A glutamate stands out at this site, projecting from a target helix near leucines and an exposed strand edge. The target is an archaeal Like-Sm ribonucleoprotein core protein, and the binder is a 73-residue minibinder. Every structure and effect described here is computed by a predictive model, not measured.

Target sequence: MSVLDASRRLTSELTSLIDKRVKIVLADGRSYEGRLVGFDTPSLNILLQNAVDDKGNRYPKVIVRGERLSEIIVLEIPLFDPEEFKNIIIKEMKLPEHLVKIIPEARVVEVQGRYRVSERGVEGTGPIAETLYRLLEQYLETRRKMIKGE

Starting binder: QRERERERERERELRERRRETIRFLRENGFSDSAIAEARYAFRIQRENLDNPLYDVGLVIDPGRVYLVFRFRQ

Predicted starting complex, target first:
């Protein structure tokens, strides 16, 4: 994997974690736990909301410089998993696998080269888009229940 | 050809480790949501096997599994 490919993949992963809880561990061992609000590339400065540090102090916002980063621990997994949703589409809509593709960097499922599905919704119109939207809504609701509890 | 064989061996080893870890989680009473987090983490780990910027791992706590990104120097 090239450095450019690795950087693109990191951007995709962090984008999927926007609004999710993460724990940022710094090179000196200090840590902050909060909701990921934003980041920049290539520097990887991180903005957290409602952060708590390793000593229990609370902050409305924390900005962490990327050069201090050691680890990012994901405390809340993303709702939308493109691989899982692709399988649902193939099963429920009885589509050939080659008509349902994943664009990993964008975390998007592309259907028949015309419809794009992500956690934000469905791009496209017509009966197929309406079906994809219903499946997406059902999928996300199921995921919310699974992630929040038993 | 030799490089492809090493890649296939590495993938087999990762599949075995994933199976063993999932079995461990089930045998030790981890919830369906914790196992779902582990499955997600393993998928991300597989996608990043040869990543030069970071590696992907898991942290297993009592009752919880977390995905971890560890940045290389």
């Amino acid at each position: 994997m090239s450095v450019l490919d690795a950087s693109r993949r990191l951007t995709s992963e962090l984008t999927s974690l926007i609004d999710k809880r993460v724990k940022i561990v710094l090179a000196d061992g200090r840590s902050y736990e909060g909701r990921l609000v934003g980041f920049d590339t290539p520097s990887l400065n991180i903005l957290l909301q409602n952060a708590v540090d390793d000593k229990g102090n609370r902050y409305p916002k924390v900005i962490v410089r990327g050069e201090r980063l050691s680890e990012i621990i994901v405390l809340e997994i993303p709702l939308f998993d493109p691989e899982e949703f692709k399988n649902i589409i193939i099963k429920e809509m009885k589509l050939p696998e080659h008509l349902v593709k994943i664009i990993p960097e964008a975390r998007v499922v592309e259907v028949q080269g015309r419809y794009r599905v992500s956690e934000r919704g469905v791009e496209g119109t017509g009966p197929i888009a309406e079906t994809l939207y219903r499946l997406l809504e059902q999928y996300l609701e199921t995921r919310r229940k699974m992630i929040k509890g038993e | 050809q030799r490089e492809r064989e090493r890649e296939r061996e590495r993938e087999r080893e990762l599949r075995e480790r994933r199976r063993e870890t999932i079995r461990f989680l089930r045998e030790n009473g981890f919830s369906d949501s914790a196992i779902a987090e582990a499955r997600y983490a393993f998928r991300i780990q597989r996608e990043n096997l040869d990543n030069p910027l970071y590696d992907v791992g898991l942290v297993i706590d009592p009752g919880r599994v977390y995905l971890v990104f560890r940045f290389r120097q």

The binder's second strand pairs with target S70 to V74. Its second helix runs past target I77, D81 and that glutamate, E13, and the following loop meets the target's N-terminus.

Trial 1 combines A36I and N51D, and predicted affinity stands below that of the running best, still the starting design. Binder I36, on the second helix, reaches target M146, but loop residue D51 only grazes target M1 and A6, where asparagine sat snugly. The loosened loop may outweigh the new hydrophobic contact.

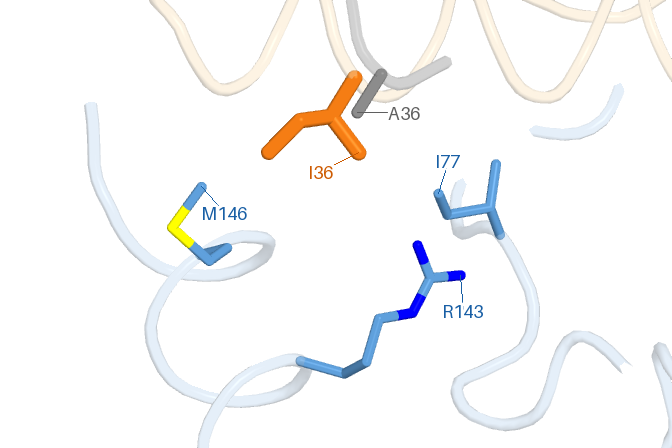
A36I near target I77, R143 and M146, with the old side chain gray, the new one orange and target residues blue. In every panel, a dashed line is a polar contact in that particular model; the text counts only contacts that most of the models share.

In trial 2, R43E with P52R likely loses on binding to the running best, by a wide margin. Binder R43, on the second helix, formed a salt bridge with target D81, and P52 rested against target M1, V3 and A6. Neither replacement holds a steady contact. Glutamate plausibly suits that acidic patch poorly, and proline may have helped shape the loop.

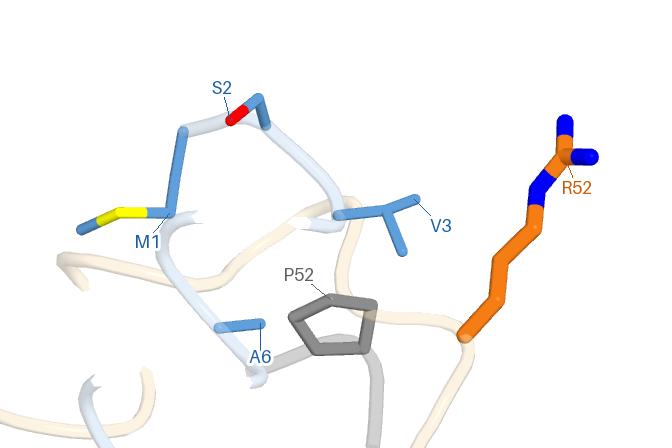
P52R near target M1, V3 and A6.

Trial 3 pairs R70Q with F71H, and there is reason to expect much weaker binding. The model cannot place this variant reliably. On the pairing strand, binder R70 had a salt bridge to target E71, while binder F71 nestled among target L10, L44, L69 and I72. A polar histidine probably fits that hydrophobic pocket badly, though the lost charge could also matter.

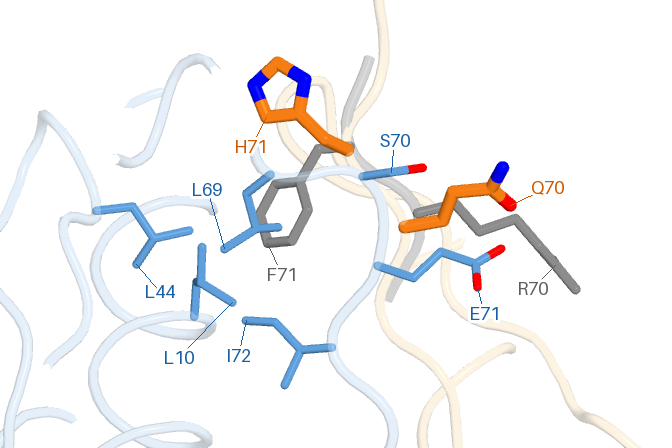
R70Q and F71H near target L10, L44, L69, E71 and I72.

In trial 4, the E37M and N48Q variant is predicted to keep about the same affinity. Both sit on the second helix. Binder E37 touched only target I77, while methionine also reaches V74 and E76. Binder Q48, like the asparagine, merely brushes the target. The broader contact brings no clear benefit in this pairing.

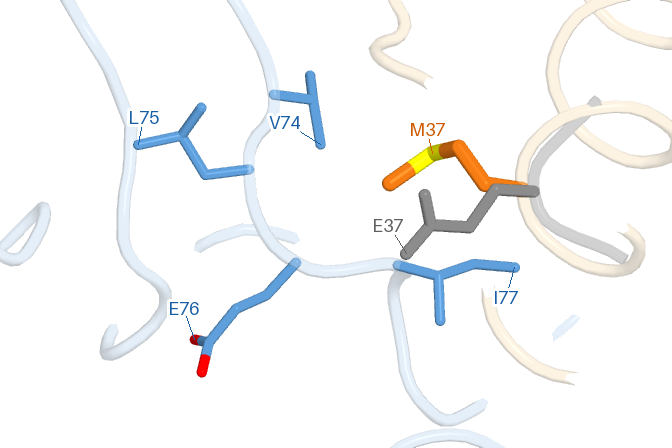
E37M near target V74, E76 and I77.

Trial 5, L67F with V68E, is worth a look because it impairs predicted binding. Binder F67 keeps leucine's backbone hydrogen bonding and side-chain contact with target V74. Binder E68 still touches target I73, but puts a negative charge beside target E71, where valine lay comfortably. Repulsion across the paired strands is a plausible cause.

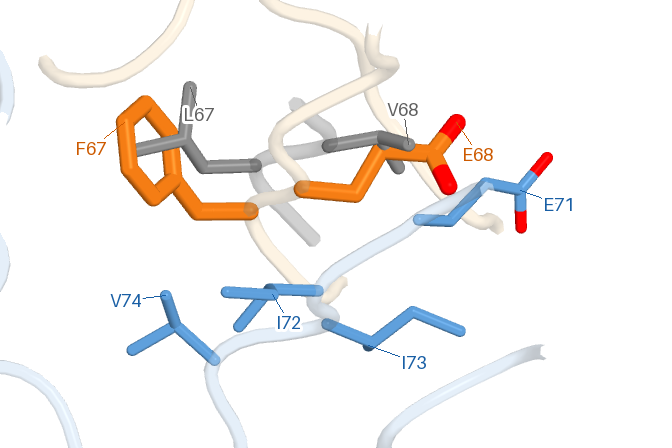
L67F and V68E near target E71, I73 and V74.

For Y54L and F69L in trial 6, the computed outcome against the running best is a large loss. Binder L54, on the first strand, still meets target L10. Binder L69 stays backbone-paired with target I72, but trades phenylalanine's contacts with target E13 and V74 for one with I72. Two aromatic rings go at once, so this trial cannot apportion the cost.

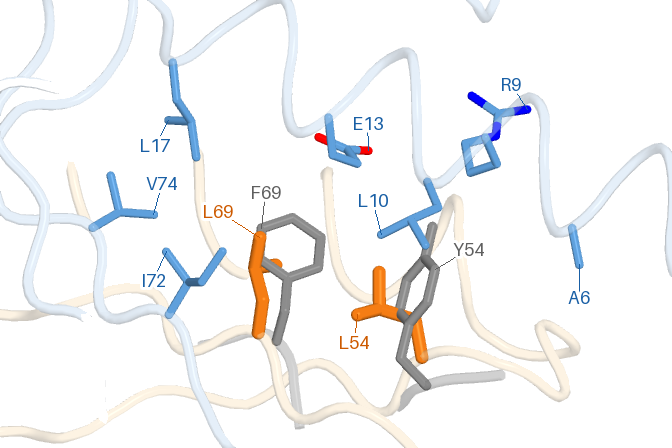
Y54L and F69L near target L10, E13, I72 and V74.

After N48S and F71Y in trial 7, predicted affinity stands far below that of the running best, and no dependable binding arrangement emerges. Binder N48 hardly engaged the target, so suspicion falls on position 71, where tyrosine would push a hydroxyl into the hydrophobic pocket.

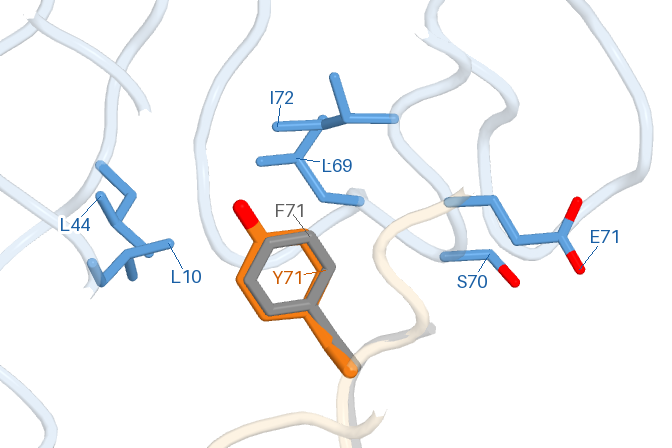
F71Y near target L10, L44, L69 and I72.

In trial 8, D32P with F69L likely ties the running best on binding. Binder P32, on the second helix, only skims target E150. Binder L69 again gives up target E13 and V74 while keeping its backbone pairing. Leucine thus seems tolerable here, which points toward Y54L as the problem in trial 6, unless the proline is compensating.

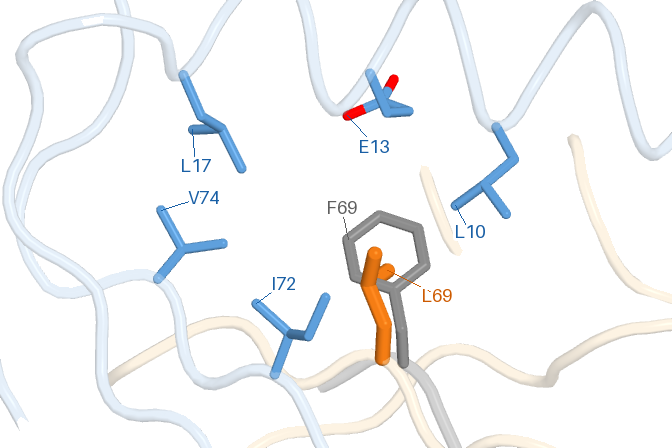
F69L near target E13, I72 and V74.

Trial 9 introduces R43K and F69K, which can be expected to make binding much weaker. The complex is too uncertain for its contacts to be read. Lysine keeps the charge of binder R43, but at binder position 69 it would place a charge near target I72 and V74, plausibly the more disruptive substitution.

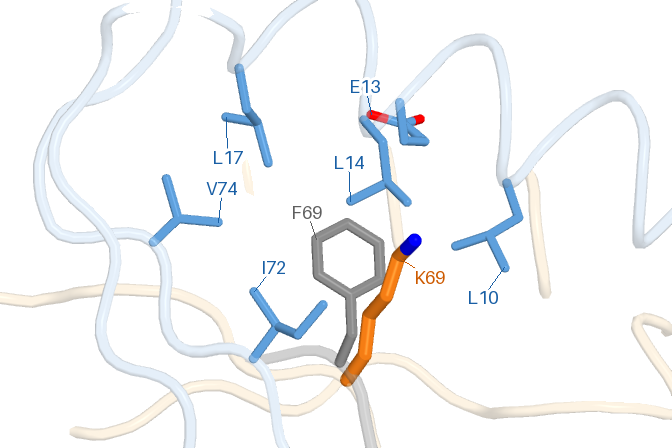
F69K, laid onto the earlier design's pose, near target E13, L17, I72 and V74.

In trial 10, the E47R and Y54F variant gains predicted affinity. Binder E47, on the second helix, had a salt bridge to target R9 but sat close to the like-charged target E13 and E83. Arginine instead forms salt bridges with target E13 and D81, and a backbone hydrogen bond links it to R9. Binder N48 now hydrogen-bonds to target E13, while binder F54 keeps its contact with target L10. Charge matching is the likeliest explanation, though neither substitution is tested alone. Both carry forward as the running best.

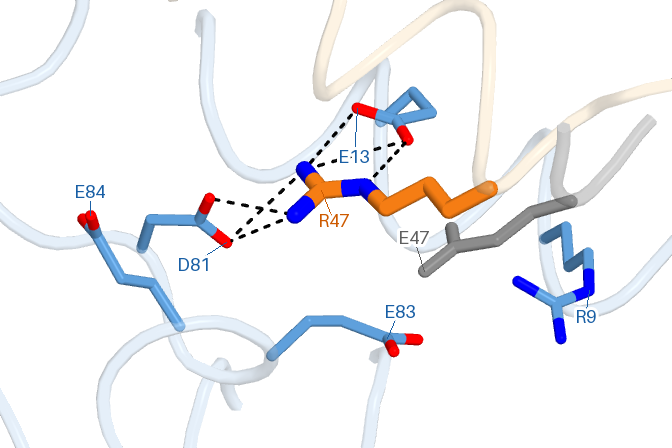
E47R near target R9, E13, D81 and E83.

Y40R with F71M, trial 11, deserves attention because it greatly impairs modelled binding. Binder Y40, on the second helix, lay against target I77 and P78, whereas arginine scarcely reaches P78. Binder M71 retains target L44 and L69 but loses L10 and I72. Both substitutions appear to give up the broad nonpolar surface that a ring supplies.

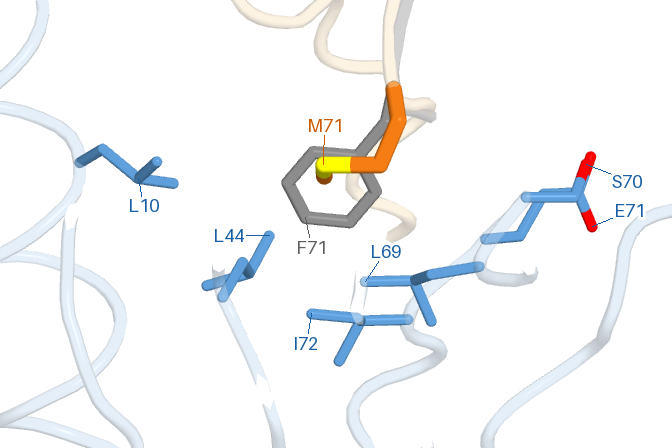
F71M near target L10, L44, L69 and I72.

For E37M and I44V in trial 12, the predicted outcome against the running best is a gain, and both are kept. Binder M37 spreads from target I77 across V74, L75 and E76, a mostly nonpolar stretch that should suit methionine. Binder V44, further along the helix, touches target E13 just as isoleucine did. Since E37M was part of a tie earlier, its benefit may depend on context, or valine may contribute in a way the contacts do not show.

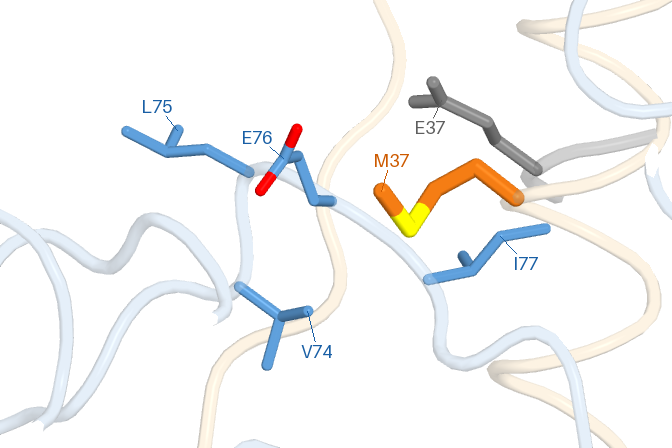
E37M near target V74, L75, E76 and I77.

With A36E and L67A in trial 13, computed affinity stands above that of the running best, and both carry forward. Binder A36 by now touched target M146. Glutamate keeps that contact, reaches target I77 and forms a salt bridge with target R143, despite target E84 nearby. Binder A67 preserves the pairing with target V74, while binder Y40 gains contact with V74 and binder F69 with target L17. The salt bridge may help, and the smaller alanine may let its neighbours settle closer.

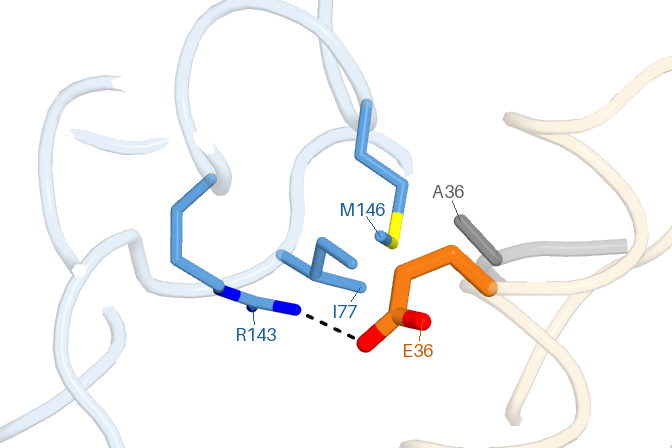
A36E near target I77, R143 and M146.

In trial 14, F54S with F71T likely loses heavily on binding to the running best. Binder S54 lets go of target L10. Binder T71 hydrogen-bonds to the backbone of target L69 but no longer reaches target L10, L44 or I72. A new polar bond seems poor compensation for so much lost hydrophobic contact.

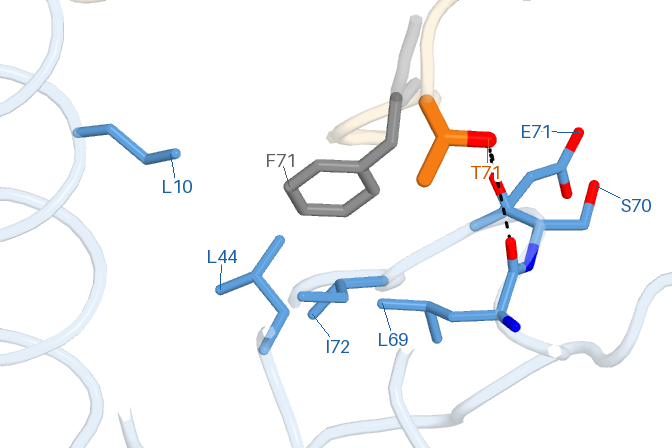
F71T near target L10, L44, L69 and I72.

Trial 15 brings R47F and F69M, with reason to expect far weaker binding. Binder F47 rests on target R9 but cannot replace arginine's salt bridges to target E13, D81 and E83. Binder M69 keeps only its backbone pairing, losing target E13, L17 and V74. Because leucine at 69 was once tolerated, the missing positive charge is the stronger suspect.

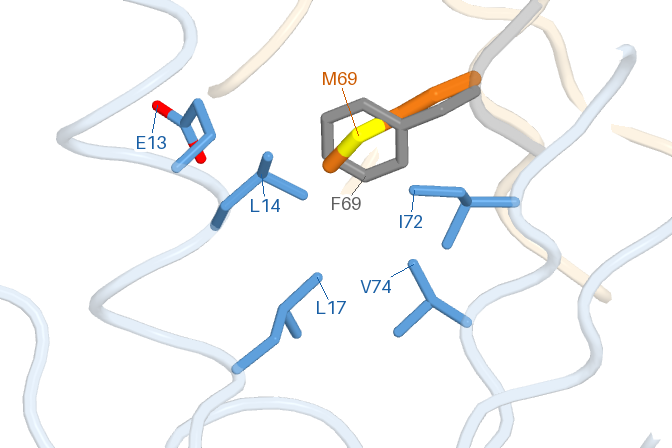
F69M near target E13, L17, I72 and V74.

In trial 16, the N48D and F54Y variant loses predicted affinity. Binder N48 was hydrogen-bonded to target E13, whereas aspartate touches target R9 and brings a like charge close to E13. Binder Y54 meets target L10 as phenylalanine did. Repulsion offers the simpler explanation, though the restored hydroxyl may share the cost.

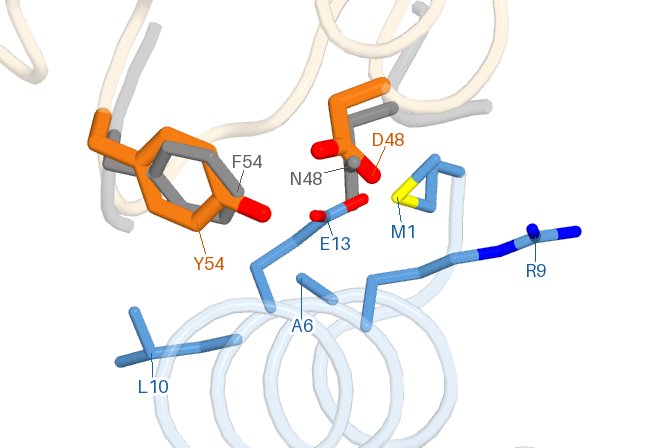
N48D and F54Y near target R9, L10 and E13.

Trial 17, N51I with Y66D, merits a look because it severely impairs predicted binding, leaving the binder's placement uncertain. Binder N51 touched target M1 and hydrogen-bonded to the backbone of target A6, which an isoleucine side chain cannot do. Binder Y66, on the pairing strand, covered target I73 and L75, a poor setting for aspartate. Either loss could be responsible.

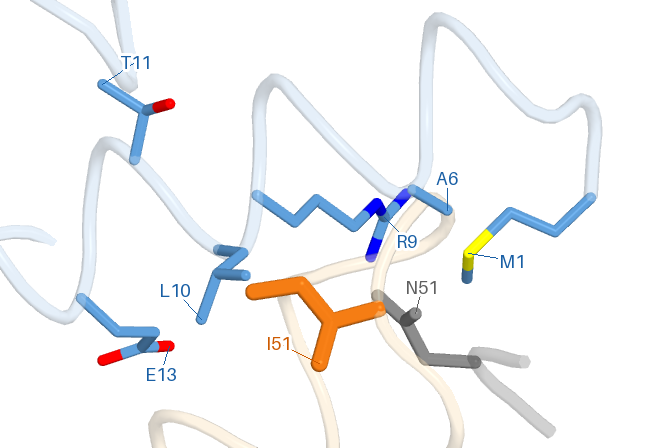
N51I, laid onto the earlier design's pose, near target M1, A6 and L10.

The best design overall comes from trial 13 and carries A36E, E37M, I44V, E47R, Y54F and L67A. Its interface is modelled with confidence, and it is predicted to bind far better than the start.

Final binder: QRERERERERERELRERRRETIRFLRENGFSDSAIEMARYAFRVQRRNLDNPLFDVGLVIDPGRVYAVFRFRQ

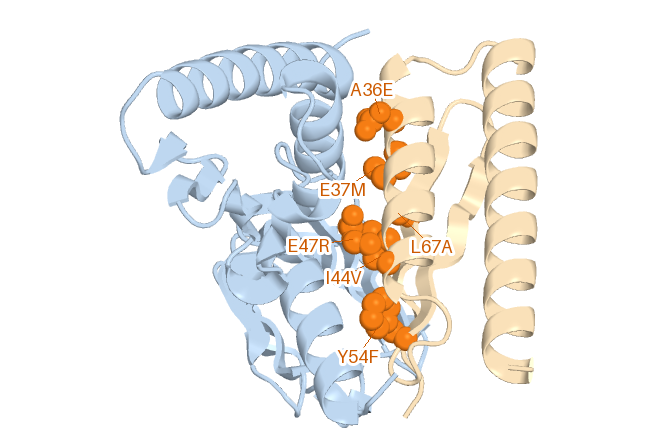
The final complex, with the target pale blue, the binder pale orange and side chains that differ from the start as orange spheres.

Since substitutions came in pairs, preferences at single positions remain inferences. The predictions favor a binder strand paired with target S70 to V74, with phenylalanine at binder position 71 filling the pocket of target L10, L44, L69 and I72. Every variant replacing that ring fares far worse. They also favor aromatic residues at binder positions 40, 54 and 66, phenylalanine or possibly leucine at 69, and methionine at 37, while alanine suffices at 67.

Around these nonpolar contacts, the predictions favor matched charges: binder R43 and R47 facing the acidic patch of target E13, D81, E83 and E84, binder E36 facing target R143, and binder R70 facing target E71. They favor keeping binder N48 beside target E13, and binder N51 and P52 against the target's first helix. They disfavor acidic side chains at binder positions 43, 48 and 68, and polar or charged ones in place of the rings that cover the target's hydrophobic surface.